Side-chain substitutions in a minibinder against FabZ

The target is 3-hydroxyacyl-[acyl-carrier-protein] dehydratase FabZ.

Target sequence: MLDIKKIKEILPHRYPFLLVDRVISVEEGKKVTAIKNVTANEEFFNGHFPEYPVMPGVLIVEALAQTSGIAMMQSEANKGKIGLFAGIDGCRFKRQVVPGDQLLLEAEITRMRGAIAKAKVKATVEGDLVCEAEIMFALSDLPK

Starting binder sequence: GGEEFKKLLEKIKEAFEKFKKNPTKENLEEFLKAVLEFLMKFPLEFYFDFSDETNKVAKEIISAITYAYYVYIANN

This is the structural model for those sequences.
Amino acid sequence: MLDIKKIKEILPHRYPFLLVDRVISVEEGKKVTAIKNVTANEEFFNGHFPEYPVMPGVLIVEALAQTSGIAMMQSEANKGKIGLFAGIDGCRFKRQVVPGDQLLLEAEITRMRGAIAKAKVKATVEGDLVCEAEIMFALSDLPK
Amino acid sequence: GGEEFKKLLEKIKEAFEKFKKNPTKENLEEFLKAVLEFLMKFPLEFYFDFSDETNKVAKEIISAITYAYYVYIANN
């Protein structure tokens, strides 16, 4: 269980692109389950689709990447490293995400070898599949 | 259409390069605003399917956001 204060200690992201509100479970170095509450006040709804607010799919993927980042940072071997998004495979969107939805974000690290990590990711709303994919990360040293 | 898409992507790229050269709060905010502008105007295909073009754009935007926040923290 990680609240927003602890999440901010792990991830560098801030307004308007911090897209993980709470971590509800952690299997160290392997799997993280988190939530994002999608509200009417999200910056990405501002001035866009006034009659039809829909969360951009790229930002759903961003939320899953941030969840994967939390999972990768549970390993002491990755302390002082960052995971940069390097690719995505098998990405499928099955449902739109709108204000009032709660995303359940799941990220499982399936490979971590050298400078490369892979995560199997899934997002759901009330049990409905929203997005699934495999994300590849390049592990790098922190910028100076 | 296609021209506005390319213009907005170039705006992101220019703001990102400016931020990397001078990682101030103001330059970070300019970069993040360019990203938001793109995402608010982006065609619906980003919402439902990832094409090869979508994968390229998603990779560039997602990695740039993360990198920008780390660079900002490192310099401020």

All structures and binding changes here are computer predictions, not laboratory measurements.

1. The starting design is the first incumbent, the design to beat. Its Leu39, in helix 2, rests against target Phe17, Val58 and Leu59. With glutamine in place of Leu39, is predicted binding up, down or flat? Result: Far down, and the incumbent stays. No reliable bound arrangement emerges, probably because a polar amide suits this hydrophobic patch poorly.

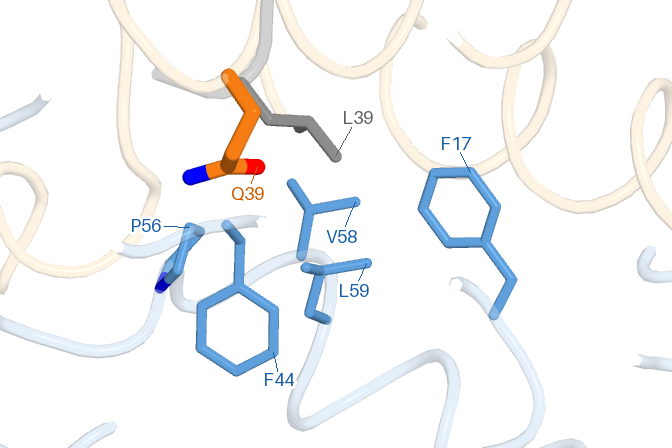
Glutamine (orange) in place of binder Leu39 (gray), overlaid on the incumbent's pose, with target residues including Phe17, Val58 and Leu59 in blue. The close-ups each come from a single predicted structure, whose polar contacts are dashed; a bond that most other predictions lack is treated as absent in the text.

2. In binder helix 3, Lys59 touches target Phe85 and Ala86, Ile65 touches target Phe17, and Tyr67 touches target Leu84 and Pro143. Would methionine in place of Lys59, leucine in place of Ile65 and histidine in place of Tyr67 hurt the binder's grip? Result: Yes, predicted binding weakens greatly. The complex is too uncertain to read contacts from, and no single substitution can be blamed.

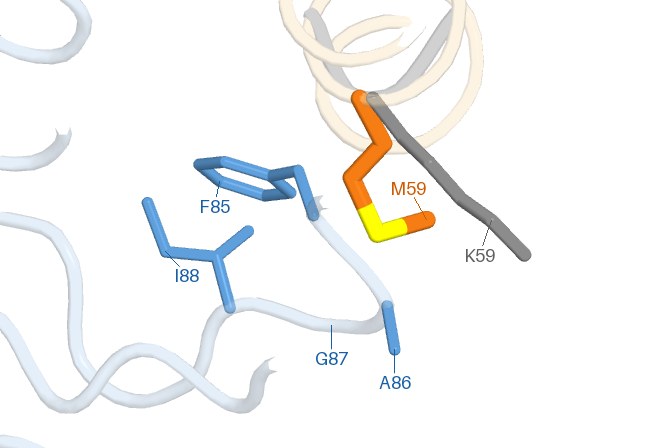
Methionine in place of binder Lys59, beside target Phe85, Ala86, Gly87 and Ile88.

3. This candidate has isoleucine in place of Leu32, glutamine in place of Tyr67 and arginine in place of Tyr69. Leu32 touches target Phe17, and Tyr67 target Leu84 and Pro143. Tyr69 lies against target Pro12, His13, Arg14 and Phe17, hydrogen-bonding to the backbone of Arg14 and Tyr15. Does binding change at all? Result: Yes, it is predicted to be much weaker. The binder cannot be placed reliably. Losing Tyr69's ring and hydroxyl is a plausible cause, though not an isolated one.

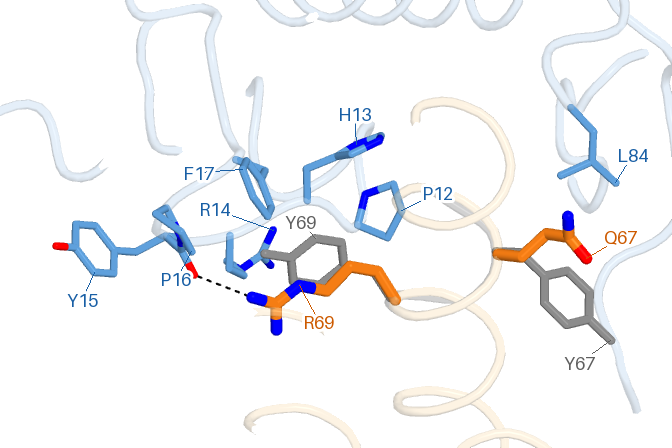
Arginine and glutamine in place of binder Tyr69 and Tyr67, with target Pro12 through Phe17 and Leu84.

4. Glutamate goes in place of Leu39, which contacts target Phe17, Val58 and Leu59. Is predicted binding up, down or flat? Result: Down. Glutamate keeps only target Leu59, binder Phe50 loses target Val61, and binder Glu45 gains a hydrogen bond to the backbone of target Gly57. Lost hydrophobic contact again seems responsible, though the contacts do not explain why glutamate costs less than glutamine.

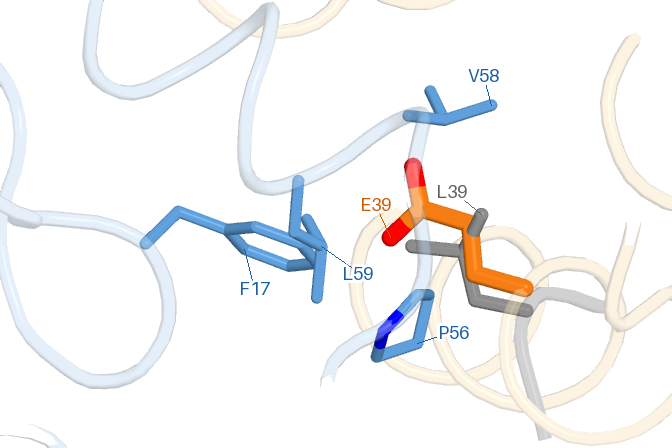
Glutamate in place of binder Leu39, near target Phe17, Pro56, Val58 and Leu59.

5. Binder Leu39 sits on that same hydrophobic patch, Asn55 grazes target Ile88, and Thr66 touches target Leu84 and hydrogen-bonds to target His13. Would aspartate in place of Leu39, isoleucine in place of Asn55 and glutamine in place of Thr66 loosen the binder's hold? Result: Yes, modelled binding falls steeply. No dependable complex is found. Another polar residue at position 39 could account for this, but the other substitutions may contribute.

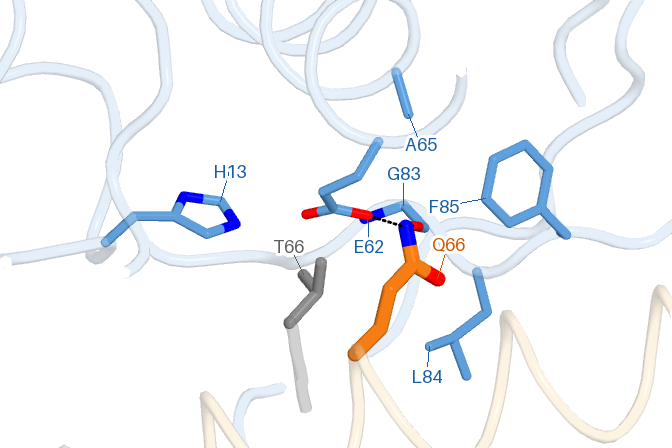
Glutamine in place of binder Thr66, with target residues including His13, Glu62 and Leu84.

6. Binder Pro43, in helix 2, has no lasting contact with the target. Does alanine in place of Pro43 do anything to binding? Result: Yes, it strengthens predicted binding, and this candidate becomes the incumbent. Ala43 meets target Pro56 and binder Tyr47 gains target Gln96, although binder Phe50 loses target Val61. Alanine favors helices and has the backbone NH that proline lacks, which may help this segment settle against the target.

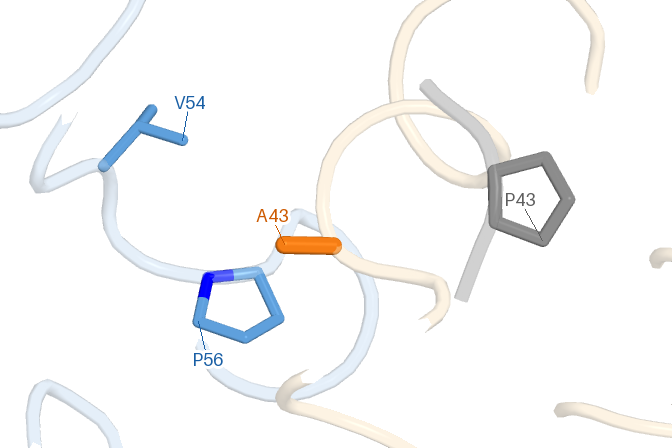
Alanine in place of binder Pro43, with the earlier binder overlaid on the new pose, near target Val54 and Pro56.

7. In helix 3, glycine goes in place of Ala58, valine in place of Ile62 and leucine in place of Tyr70. Ala58 grazes target Val58; Ile62 contacts target Val58, Val61, Glu62 and Phe85; Tyr70 contacts target Pro12, Ile82 and Leu142. Is predicted binding up, down or flat? Result: Far down. Gly58 still grazes its partner, Val62 loses target Val58 and Val61, and Leu70 trades target Leu142 for Pro143. Thinner packing and a helix-loosening glycine may both matter.

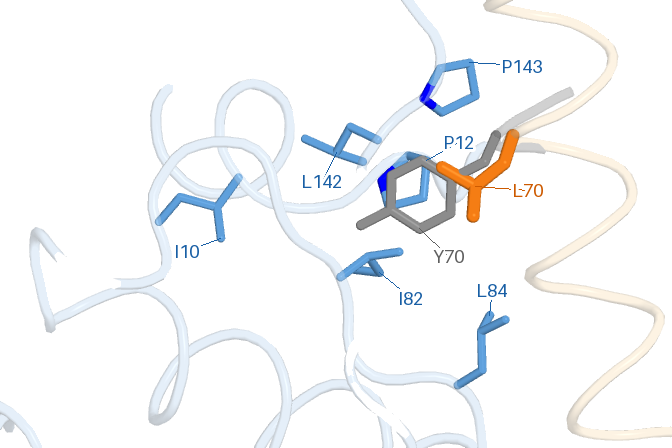
Leucine in place of binder Tyr70, with target residues including Pro12, Ile82, Leu142 and Pro143.

8. Binder Met40 touches target Phe44 and Asn46, Ala43 touches target Pro56, and Ile65 touches target Phe17. Would arginine in place of both Met40 and Ile65, with proline in place of Ala43, hurt the grip? Result: Yes, binding is expected to be far weaker. No trustworthy pose emerges. Proline undoes the previous gain, and a charge beside target Phe17 may add to the damage.

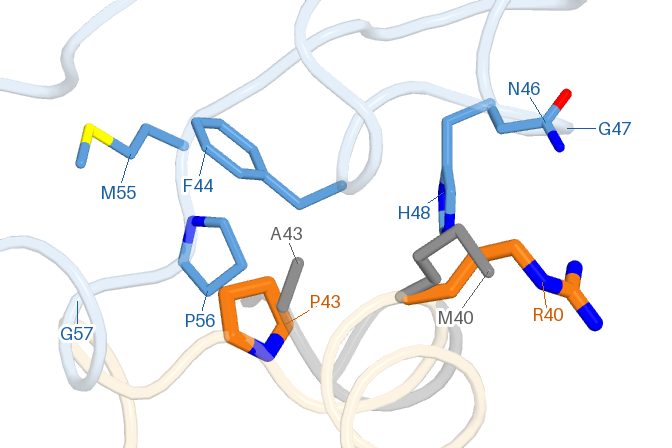
Arginine and proline in place of binder Met40 and Ala43, overlaid on the incumbent's pose, near target Phe44, Asn46 and Pro56.

9. Binder Leu44, in helix 2, leans on target Tyr52 and Val54. Does phenylalanine in place of Leu44 affect binding at all? Result: Not really; the prediction is about the same, and the incumbent stays. The ring contacts target Phe49 instead, apparently exchanging one hydrophobic fit for a comparable one.

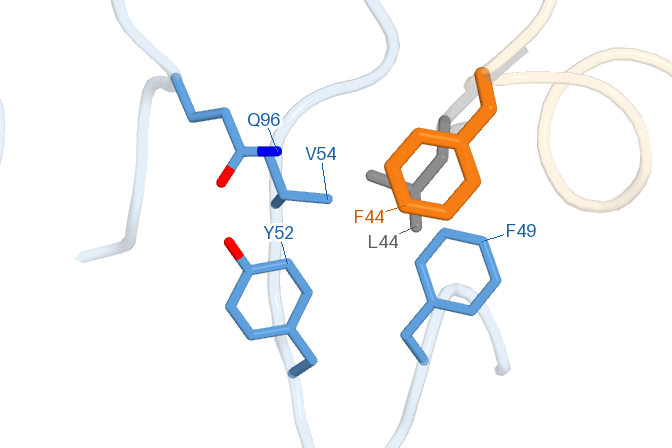
Phenylalanine in place of binder Leu44, with target Phe49, Tyr52, Val54 and Gln96.

10. Binder Met40 contacts target Phe44 and Asn46, the loop residue Phe50 contacts target Cys91 and Phe93, and Asn55 just brushes target Ile88. With arginine in place of both Met40 and Asn55, and tryptophan in place of Phe50, is predicted binding up, down or flat? Result: Up, making this the incumbent. Arg40 lies against target Phe44, Asn46 and His48, hydrogen-bonding to the backbone of target Glu43 and Asn46 and, through its own backbone, to His48. The larger Trp50 adds target Val61 and Ile88 to the old ring's contacts, and Arg55 also rests on Ile88. Fuller packing and new hydrogen bonds could both help, but their shares cannot be separated here.

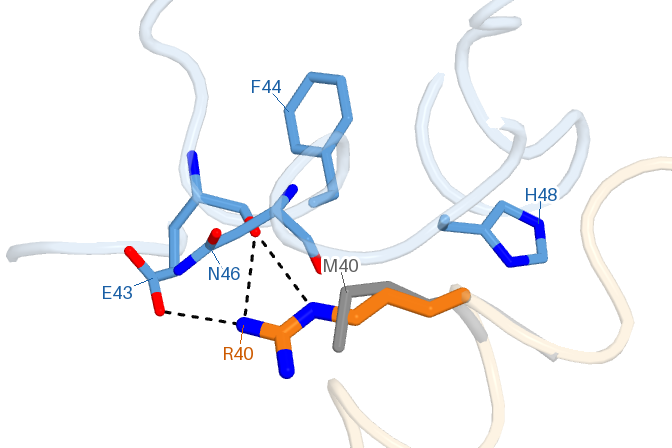
Arginine in place of binder Met40, with target Glu43, Phe44, Asn46 and His48.

11. Binder Arg40 makes the hydrogen bonds just described, and Ile65 touches target Phe17. The loop residue Tyr47 nestles among target Val54, Met55, Gly57, Ile60, Phe93 and Gln96, hydrogen-bonding to the backbone of Met55 and Val97. Would threonine in place of Arg40, isoleucine in place of Tyr47 and serine in place of Ile65 hurt the grip? Result: Yes, predicted binding drops sharply. Thr40 touches target Phe44 and His48 without hydrogen bonds, Ile47 keeps only target Val54, and Ser65 has no consistent partner. A backbone hydrogen bond between binder Ala43 and target Gly57 also disappears. Removing the well-embedded tyrosine probably matters, though it is not tested alone.

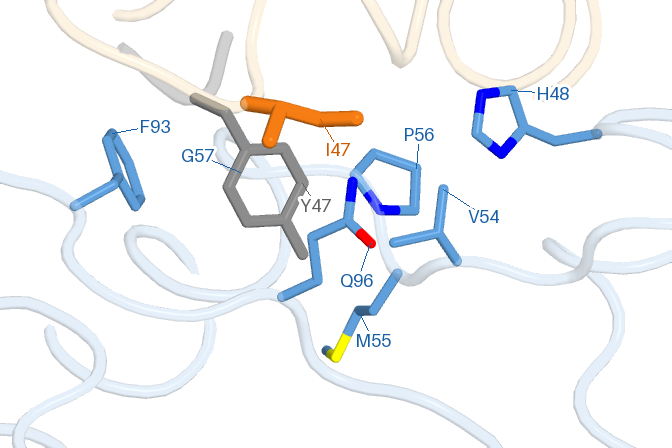
Isoleucine in place of binder Tyr47, with target residues including Val54, Met55, Phe93 and Gln96.

12. Glutamate goes in place of Lys25, glycine in place of Arg40 and arginine in place of Lys41. Neither lysine holds a target contact, whereas Arg40 engages target Glu43, Phe44, Asn46 and His48. Does binding change at all? Result: Not really; it is predicted to hold level, and the incumbent stays. Gly40 only skims target Phe44, while Arg41 reaches target Phe49. Either Arg40 contributes less than its contacts suggest, or the other substitutions compensate.

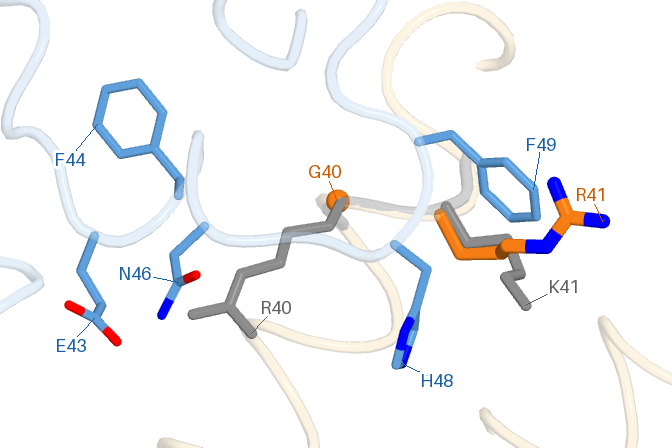
Glycine and arginine in place of binder Arg40 and Lys41, near target Phe44, His48 and Phe49.

13. Binder Arg40 hydrogen-bonds around target Asn46, Trp50 contacts target Val61, Ile88, Cys91 and Phe93, and Val71 touches target Pro143. With methionine in place of Arg40, leucine in place of Trp50 and isoleucine in place of Val71, is predicted binding up, down or flat? Result: Far down. Met40 touches target Phe44 and Gly47, and Ile71 keeps target Pro143, but Leu50 finds no stable contact and binder Ala43 loses its backbone hydrogen bond. Since earlier incumbents carry Met40, losing the aromatic ring at position 50 is the likeliest cause.

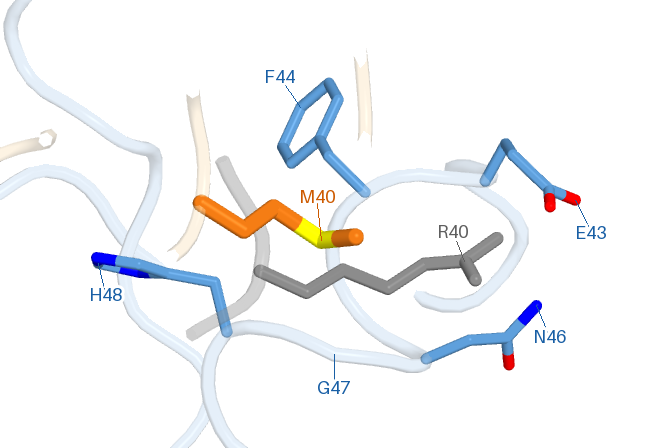
Methionine in place of binder Arg40, with target Glu43, Phe44, Asn46, Gly47 and His48.

14. Binder Lys13, in helix 1, makes no persistent target contact. Would arginine in place of Lys13 hurt the grip? Result: No, binding is expected to hold steady, and the incumbent stays. Arginine keeps the positive charge and likewise remains off the interface.

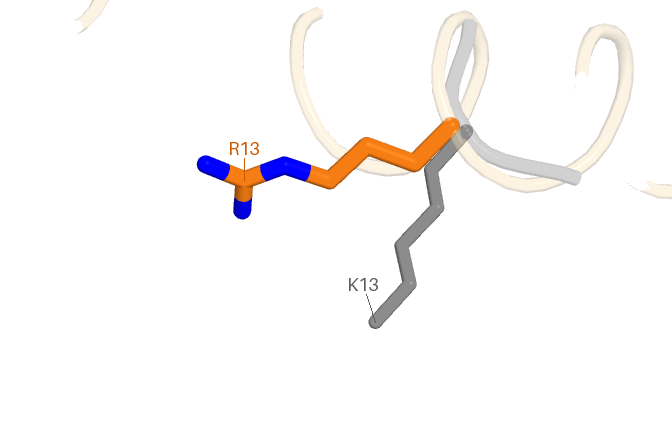
Arginine in place of binder Lys13, with no target residue close enough to draw.

15. Binder Asp52, early in helix 3, has no regular partner on the target. Does glutamate in place of Asp52 do anything to binding? Result: Not really; it is computed to be neutral and is not carried forward. The longer acid also fails to engage the target, which probably explains the indifference.

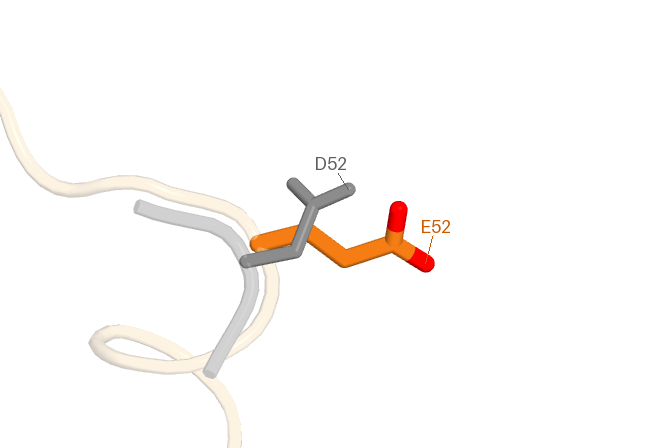
Glutamate in place of binder Asp52, with no target residue near enough to show.

16. Binder Ile65 rests on target Phe17. With arginine in place of Ile65, is predicted binding up, down or flat? Result: Far down. Arg65 touches target Phe17 and Glu62, but binder Val35 loses target Phe17, and binder Leu36 loses target Pro16 and Phe44. A new salt bridge from binder Asp49 to target Arg92 and a contact from Trp50 to target Val58 do not compensate. The long, charged side chain seems to disturb helix 2's hydrophobic packing, and may also have hurt candidate 8.

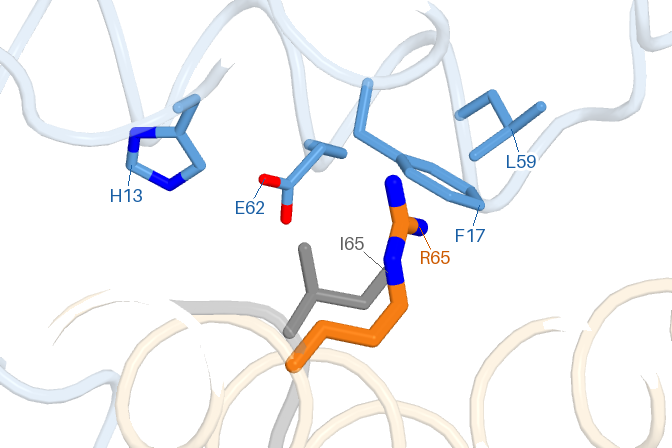
Arginine in place of binder Ile65, with target His13, Phe17, Leu59 and Glu62.

The best design overall is candidate 10, predicted to bind far better than the start. It carries alanine in place of Pro43, tryptophan in place of Phe50, and arginine in place of both Met40 and Asn55.

Final binder sequence: GGEEFKKLLEKIKEAFEKFKKNPTKENLEEFLKAVLEFLRKFALEFYFDWSDETRKVAKEIISAITYAYYVYIANN

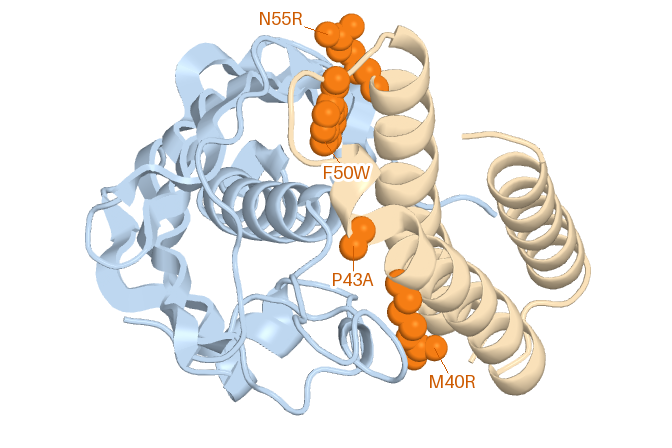
The final complex, with the target pale blue, the binder pale orange and side chains that differ from the start as orange spheres.

Against FabZ, the predictions favor a hydrophobic face on binder helices 2 and 3. Leu32, Val35, Leu36 and Ile65 surround target Phe17, while Leu39 and Ile62 cover the helix around target Val58. Single substitutions support nonpolar side chains at binder positions 39 and 65, and alanine over proline at 43, beside target Pro56 and Gly57.

They also appear to favor large aromatics, though that evidence comes from combined substitutions: binder Tyr47 and Tyr69 both pack and hydrogen-bond to the target backbone, and Trp50 spans target Val61, Ile88, Cys91 and Phe93. Binder position 40 looks more flexible, position 44 accepts leucine or phenylalanine, and conservative changes at 13 and 52 make little difference. The predictions disfavor polar or charged residues at binder position 39, arginine at 65, proline at 43 and, less certainly, a smaller side chain at 62 or loss of the rings at 47, 50 and 69.